# Fitting a minibinder to an AraC/XylS-type protein

A surface rich in leucine and phenylalanine, bordered by lysines and exposed backbone, poses a mixed chemical problem: a binder must cover the greasy parts without leaving polar groups stranded. Here that surface belongs to an HTH araC/xylS-type domain-containing protein from Eisenbergiella tayi. All structures and outcomes below are computed predictions, with no experimental confirmation.

The target sequence: MYIRFTHLTQIFVNPTPGASFLLKGLLLQILSALSDKNLYDNIPINIGTENEARLFDKISELIVAENGRITRSELSARLQYDGSYLNHIVKKYSGLNLFGYSSVICMKEAKRLLRETELSIAEVAEKLNFTNRTHFYKLFEKHCSMTPKQYRRSLGKV

The starting 66-residue minibinder: QNYLELFFRNADDIEPYLAEPDTITFIISVNGKQVIIRLDKDGNVSIYVRESENSKADLIQRVRLR

The two are predicted to dock like this:
Amino acid sequence: MYIRFTHLTQIFVNPTPGASFLLKGLLLQILSALSDKNLYDNIPINIGTENEARLFDKISELIVAENGRITRSELSARLQYDGSYLNHIVKKYSGLNLFGYSSVICMKEAKRLLRETELSIAEVAEKLNFTNRTHFYKLFEKHCSMTPKQYRRSLGKV
Amino acid sequence: QNYLELFFRNADDIEPYLAEPDTITFIISVNGKQVIIRLDKDGNVSIYVRESENSKADLIQRVRLR
């Protein structure tokens, strides 16, 4: 298990046609290990406070309102909290760091636009406030393991 | 354990993410409800459940794989 983990970041940096299979295979291995109590040790969990949960709700509301297109610095300025602390809260309550959480929300809206509208790929990127289309393509491909064009074709739409 | 299998079997979407340099996160969705499985390089797995993608995720289990 550990040896494969040292190469997993490369899958996201240089996605290949086989990347989706490798990631699904990894998930199945995790689920298989979790099915047998002899294959893991439980770690005590620490449940967060109500004040932290309310802060997460505020963070989430801002990120959703901006379609995931808000930076750590912008969140820090608007909420008047240290950016590292905001990242900690998001990680604690979502399982994703701030960039990952924002990217999920952004790419979910990107997929919705590709599915439900006739907007061009460039128009989708513009609607989501990407100033650089190449950045949108790279983020989408990293997130979805395919290009936006490939995603739209997979839906069978004209 | 049966809960995870049920979610995986009925998933309408499974999304892998590189959340941090050495951490991979899987988001398994069924009708807006989600199971989030976070794996780090040391074999620590954190499992969260939430009712929707905009709600707080509850950490329900953390394990170390042997």

Mutations are always in the binder, and each mutant is compared with its parent, the best design so far.

1. Ala19 makes a backbone hydrogen bond to target Asn97, Thr23 has no steady contact, Thr25 touches target Leu96, and Arg66 grips target residues Asn38 to Asp41. Do Ala19Pro, Thr23Ile, Thr25Met and Arg66Lys affect binding? They seem to: predicted binding improves greatly, and this mutant becomes the parent. Pro19, Ile23 and Met25 gather around target Leu96, with the proline also reaching target Gly100 and Val104. Lys66 gives up target Asn38 but keeps the salt bridge to Asp41. Added nonpolar packing probably explains the gain, though no single mutation can be credited.

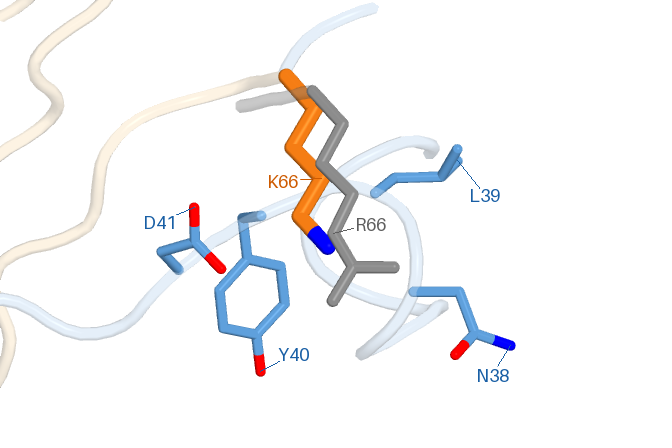
Arg66Lys beside target Asn38, Leu39, Tyr40 and Asp41, with the old side chain gray, the new one orange and target residues blue. Throughout, dashed lines are the polar contacts of just the one model drawn; the description keeps to bonds found in a majority of the models.

2. Glu20 pairs with target Lys91, lies against Leu96 and hydrogen-bonds to the Asn97 backbone, while the binder's Asn44 grazes target Ile43. Are Glu20Ser and Asn44Val harmful or helpful? Harmful, the prediction suggests. Val44 settles against target Ile43, but Ser20 finds no lasting partner and neighboring Pro19 leaves target Gly100 and Val104. Glutamate may help hold this binder loop in place.

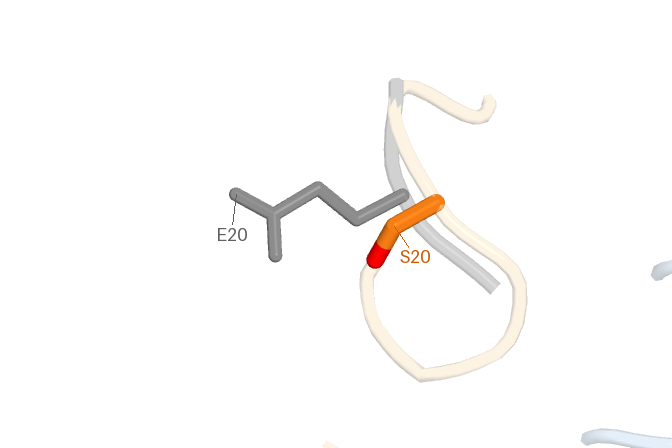
Glu20Ser, with the old binder laid onto the new pose.

3. Ile27 brushes target Val104 and Lys108, Asp40 skims target Phe5, and Leu65 sits loosely by target Leu34 and Tyr40. Would Ile27Thr, Asp40Thr and Leu65Ser, plus Glu20Gly at that loop glutamate, make a stronger or weaker candidate? Far weaker, as modelled. No reliable bound arrangement emerges, so contacts cannot explain the result.

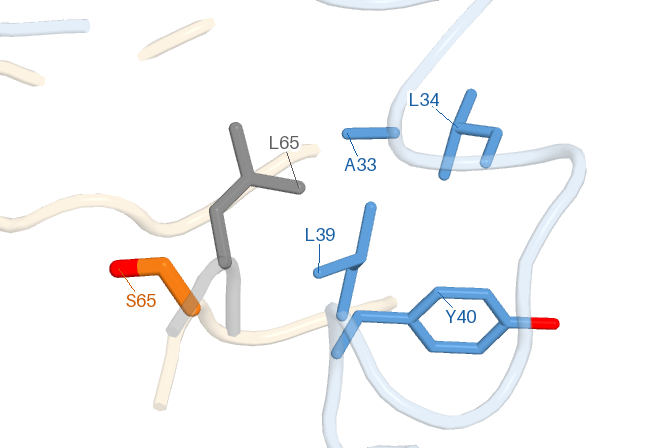
Leu65Ser laid onto the parent's pose, near target Ala33, Leu34, Leu39 and Tyr40.

4. Ile28 rests on target Leu27, and Glu20 holds the target loop around Asn97. What are Glu20Ile and Ile28Asn likely to do to binding? They are predicted to diminish it sharply. The binder's placement is again uncertain. Losing the glutamate and putting an amide against leucine could both contribute.

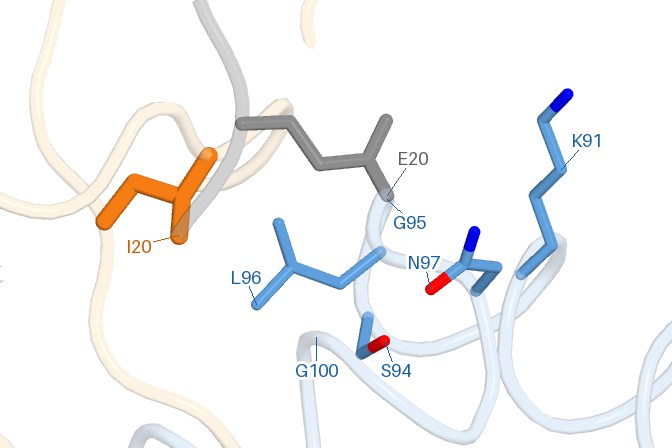
Glu20Ile with target Lys91, Leu96, Asn97 and their neighbors.

5. Tyr17 hydrogen-bonds to target Lys111 and touches Cys144, while the binder's Glu20 reaches target Lys91, Leu96 and Asn97. Do Tyr17Glu and Glu20Asp change binding? They appear to: computed binding weakens. Glu17 finds a salt bridge to target Lys111 and a hydrogen bond to His143, but Asp20 only grazes target Asn97. The likelier culprit is aspartate, which keeps the charge but is one carbon shorter.

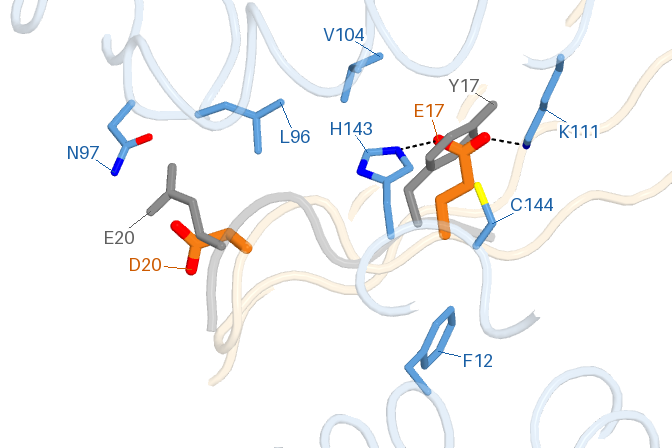
Tyr17Glu and Glu20Asp among target residues including Leu96, Asn97, Lys111 and His143.

6. Ile23 leans on target Leu96, and Ile27 lightly meets target Val104 and Lys108. Do Ile23Lys and Ile27Lys hurt or help? They hurt badly, by prediction. Lys23 merely skims target Phe5, Lys27 has no stable contact, and Pro19 loses part of its packing. Positive charges probably suit this greasy, lysine-bordered patch poorly.

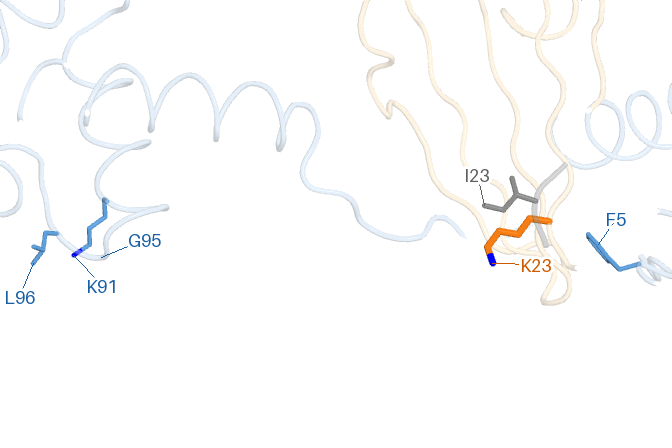
Ile23Lys with target Phe5, Lys91, Gly95 and Leu96.

7. Glu15 forms a salt bridge with target Lys111, Ile23 and Met25 share target Leu96, and Arg38 bonds to the target's Gly95 backbone. Is a mutant with Glu15Arg, Ile23Tyr, Met25Phe and Arg38Ala a stronger or weaker candidate? It is expected to be much weaker. Both rings lie on target Gly95 and Leu96, but Ala38 loses contact and Arg15 puts a positive charge beside target Lys111. That repulsion is one plausible cost among four changes.

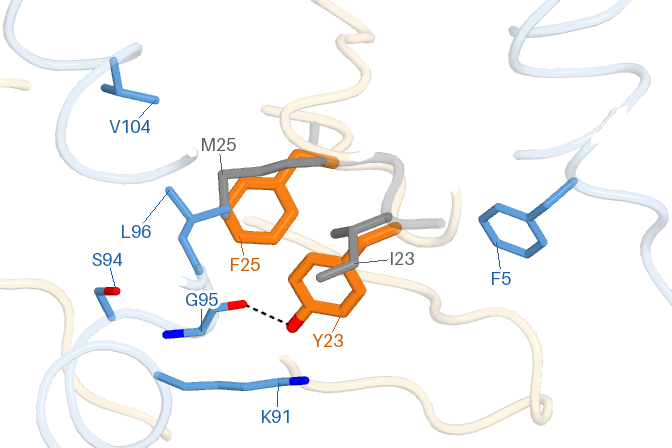
Ile23Tyr and Met25Phe near target Ser94, Gly95, Leu96 and Val104.

8. Asn44 just reaches target Ile43, while Arg64 rests on it and pairs backbone to backbone with target Asp41. What should Asn44Glu and Arg64His do to binding? Likely nothing, according to the prediction. Both new side chains meet target Ile43, and His64 keeps the backbone bond, which presumably needs no particular side chain. The parent stays.

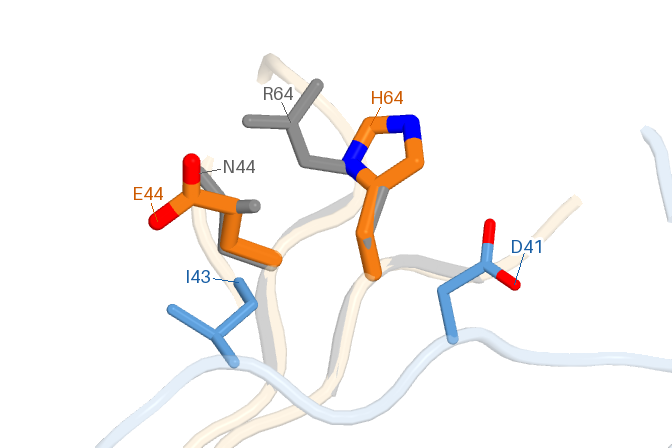
Arg64His and Asn44Glu beside target Asp41 and Ile43.

9. Ile24 nestles among target Phe5, Thr9, Phe12 and Leu26, and Glu20 holds target Leu96 and Asn97. Do Glu20Ser and Ile24Val affect binding? They seem to: modelled binding weakens greatly. Val24 packs only against target Leu8, and Ser20 brushes target Phe12. This drop exceeds that of the earlier serine mutant, suggesting that valine underfills the hydrophobic cluster.

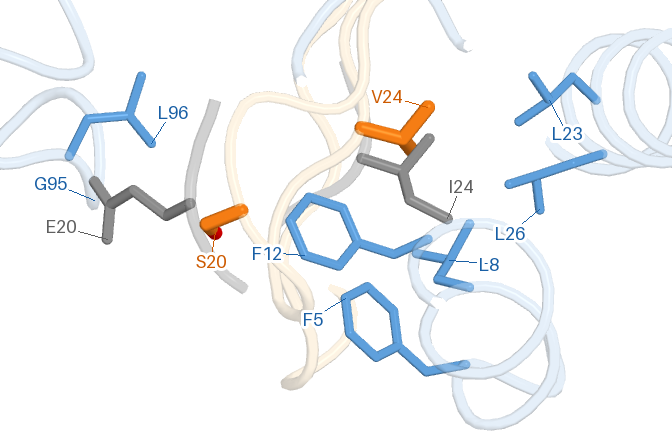
Ile24Val and Glu20Ser with target residues including Phe5, Leu8, Phe12 and Leu96.

10. Leu4, Ile14 and Leu59 touch target Leu31, Leu27 and Ile45 respectively, and Arg50 sits near target Lys108. Are Leu4Gln, Ile14Met, Arg50Leu and Leu59Met harmful or helpful? Harmful, as computed. The methionines keep the old contacts and a like-charge pairing disappears, but Gln4 leaves target Leu31. The binder's Phe8 also loses three target leucines, two of which its neighbor Phe7 picks up. The binder's first helix may be seated less well.

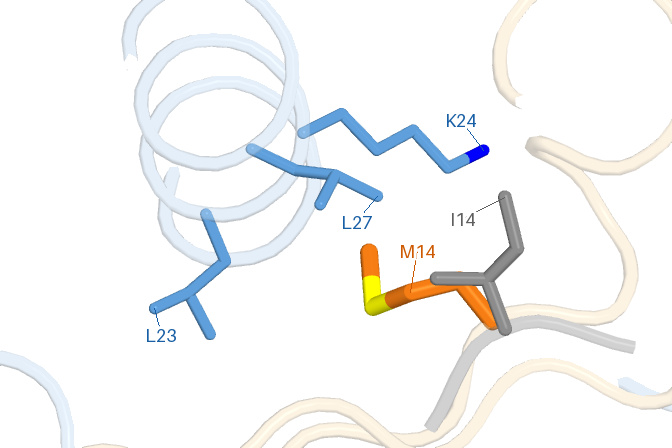
Ile14Met beside target Leu23, Lys24 and Leu27.

11. Phe8 covers target Leu27, Leu28 and Leu31, while Arg38 bonds to the target's Gly95 backbone, close to Lys91. Would Phe8Tyr with Arg38Gln make a stronger or weaker candidate? Stronger, the prediction says, and this mutant becomes the parent. Tyr8 covers the same leucines, and Gln38 hydrogen-bonds to the target's Ser94 backbone. Met25 moves from target Leu96 to Val104, and the binder's Glu15 and Lys56 gain salt bridges to target Lys108 and Asp57 respectively. Relief of repulsion from target Lys91 may help, though neither mutation is tested alone.

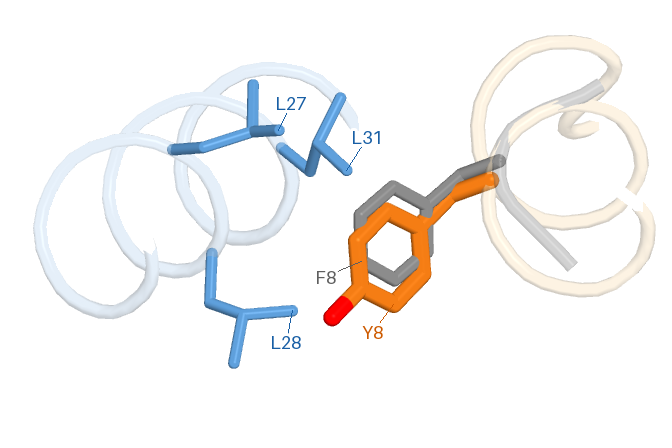
Phe8Tyr against target Leu27, Leu28 and Leu31.

12. With Met25 on target Val104 and Gln38 bonded to target Ser94, what are the reversions Met25Thr and Gln38Arg likely to do? They are predicted to diminish binding greatly. Neither restored residue holds a contact, the binder shifts, and Tyr17 leaves target Lys111 and Cys144. Since the previous parent also carries Arg38, losing methionine's reach may account for part of this.

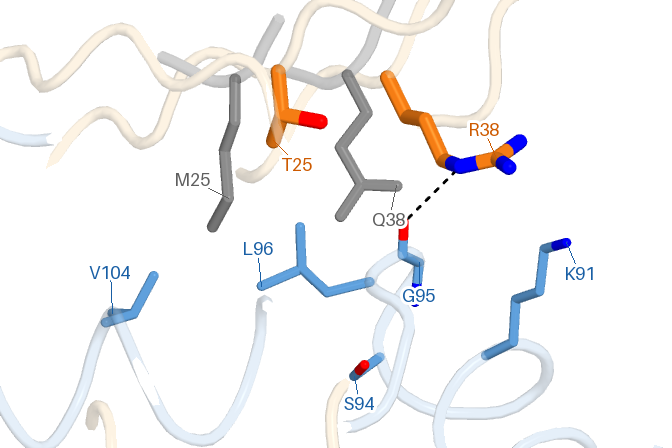
Gln38Arg and Met25Thr near target Lys91, Ser94, Leu96 and Val104.

13. Tyr17 meets target Lys111 and Cys144, and Pro19 spans target Leu96, Gly100 and Val104. Do Tyr17Glu and Pro19Ala alter binding? They don't appear to in the prediction, so the parent stays. Ala19 keeps only target Leu96, and two salt bridges vanish elsewhere, including Glu20's to target Lys91. Glu17 engages target Val104, Lys111 and His143, which may compensate.

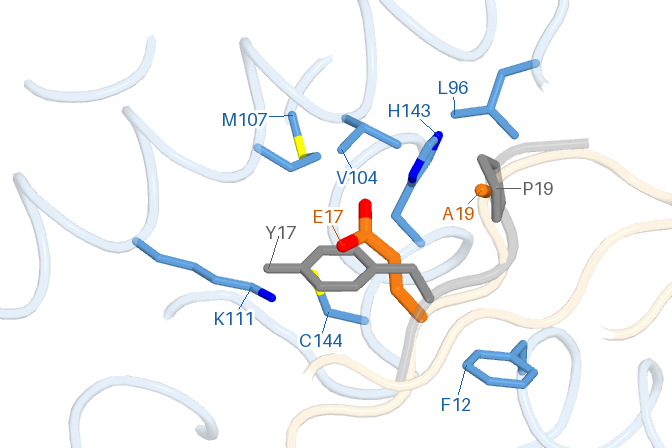
Tyr17Glu and Pro19Ala with target residues including Leu96, Val104, Lys111 and His143.

14. Beside that same tyrosine, Leu18 lies on target Thr9 and Phe12 and pairs with the target's His143 backbone. Are Tyr17Glu and Leu18Arg harmful or helpful? Neither, as modelled, and they are not kept. Glu17 again bonds to target Lys111 and His143. Arg18 retains target Phe12 and the backbone bond, its long carbon chain perhaps standing in for leucine.

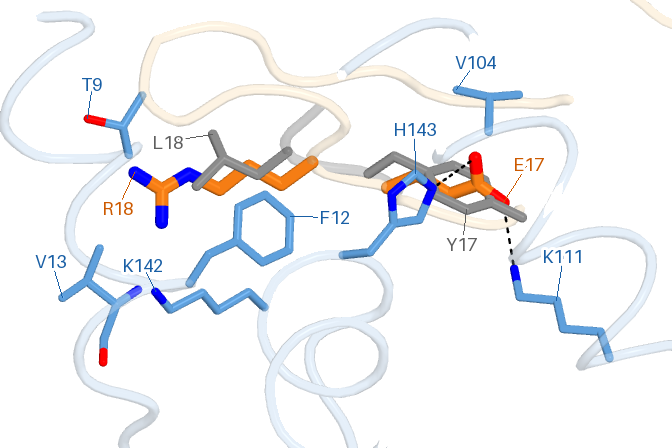
Tyr17Glu and Leu18Arg near target Thr9, Phe12, Lys111 and His143.

15. Ile47 and Val63 both press on target Leu34, and the valine also meets target Tyr40. Would Ile47Ser with Val63Ala bind more strongly or more weakly? Far more weakly, by prediction. There is no dependable pose to inspect, but shrinking both side chains plausibly uncovers target Leu34 or loosens the binder's own sheet.

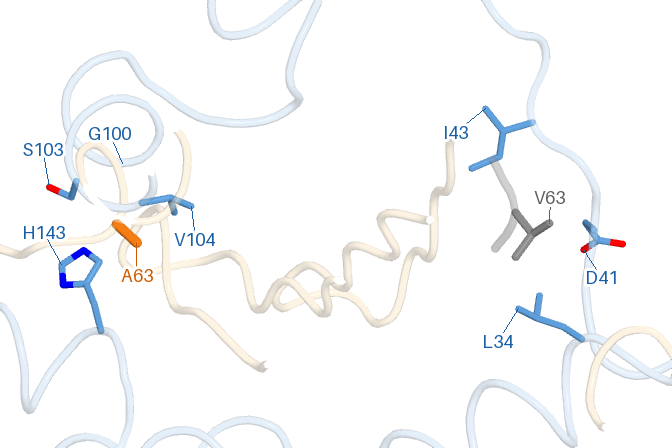
Val63Ala laid onto the parent's pose, with target residues including Leu34, Asp41 and Ile43.

16. Asn2 grazes target Ser35, Tyr17 bonds to target Lys111, Pro21 skims target Phe5 and Thr9, and Val45 touches target Ile30. What should Asn2Leu, Tyr17Gln, Pro21Met and Val45Phe do to binding? A steep decline is predicted. Phe45 keeps target Ile30 and Met21 finds target Lys142, but Leu2 has no firm partner and Gln17 makes only glancing contacts. Losing the bond to target Lys111 may contribute.

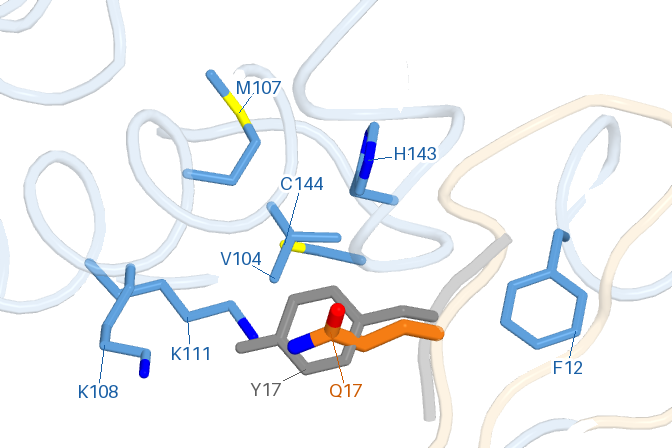
Tyr17Gln among target residues including Phe12, Val104, Lys111 and His143.

17. Tyr17, Met25, Lys41 and Leu59 contact target Lys111, Val104, Phe5 and Ile45 respectively. Do Tyr17Phe, Met25Tyr, Lys41Phe and Leu59Thr affect binding? They seem to: predicted binding is much weaker. Thr59 keeps its partner, Phe41 loses contact, and Tyr25 moves to target Ser94 and Leu96. Phe17 lies on target Val104 and His143 but has no hydroxyl for Lys111, one possible cause among several.

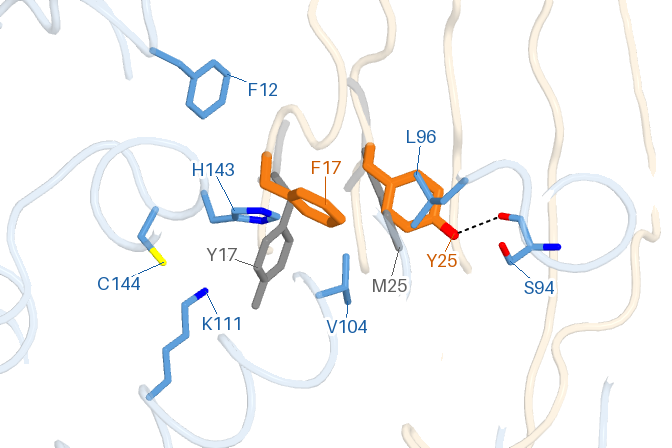
Tyr17Phe and Met25Tyr near target Ser94, Leu96, Val104, Lys111 and His143.

The best design is mutant 11, which carries Phe8Tyr, Ala19Pro, Thr23Ile, Thr25Met, Arg38Gln and Arg66Lys and is predicted to bind far better than the start.

Its sequence: QNYLELFYRNADDIEPYLPEPDIIMFIISVNGKQVIIQLDKDGNVSIYVRESENSKADLIQRVRLK

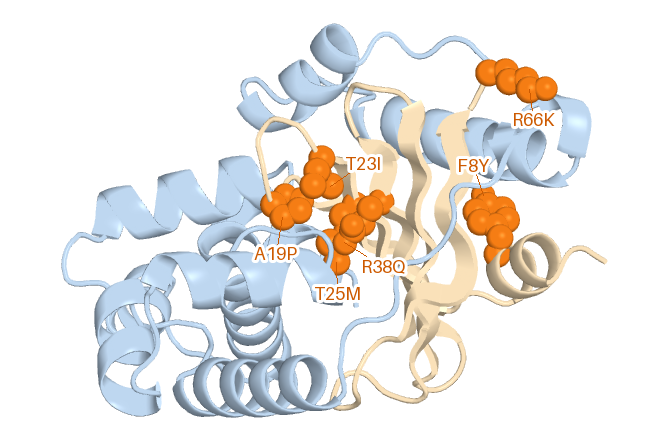
The final complex, with the target pale blue, the binder pale orange and side chains that differ from the start as orange spheres.

What does this target want? Because every mutant combines changes, preferences at single positions are inferences. The predictions favor broad hydrophobic coverage: binder Leu4, Tyr8 and Ile28 over the target's Leu27 to Leu31 stretch, Ile24 in the cluster around target Phe12, and Ile47 and Val63 on target Leu34. The patch at target Leu96 and Val104 suits binder Pro19, Ile23 and Met25, although alanine at 19 is tolerated alongside Glu17.

Around that core, the predictions favor glutamate at binder position 15 facing the target's lysines, tyrosine or glutamate at 17 bonding to target Lys111, glutamate at 20 reaching target Asn97, and neutral glutamine at 38. Binder positions 62, 64 and 66 pair with the target's backbone, and the last two accept the substitutions tried. The changes to avoid are replacing Glu20, adding positive charge near the target's lysines, and making the binder's hydrophobic anchors smaller or strongly polar.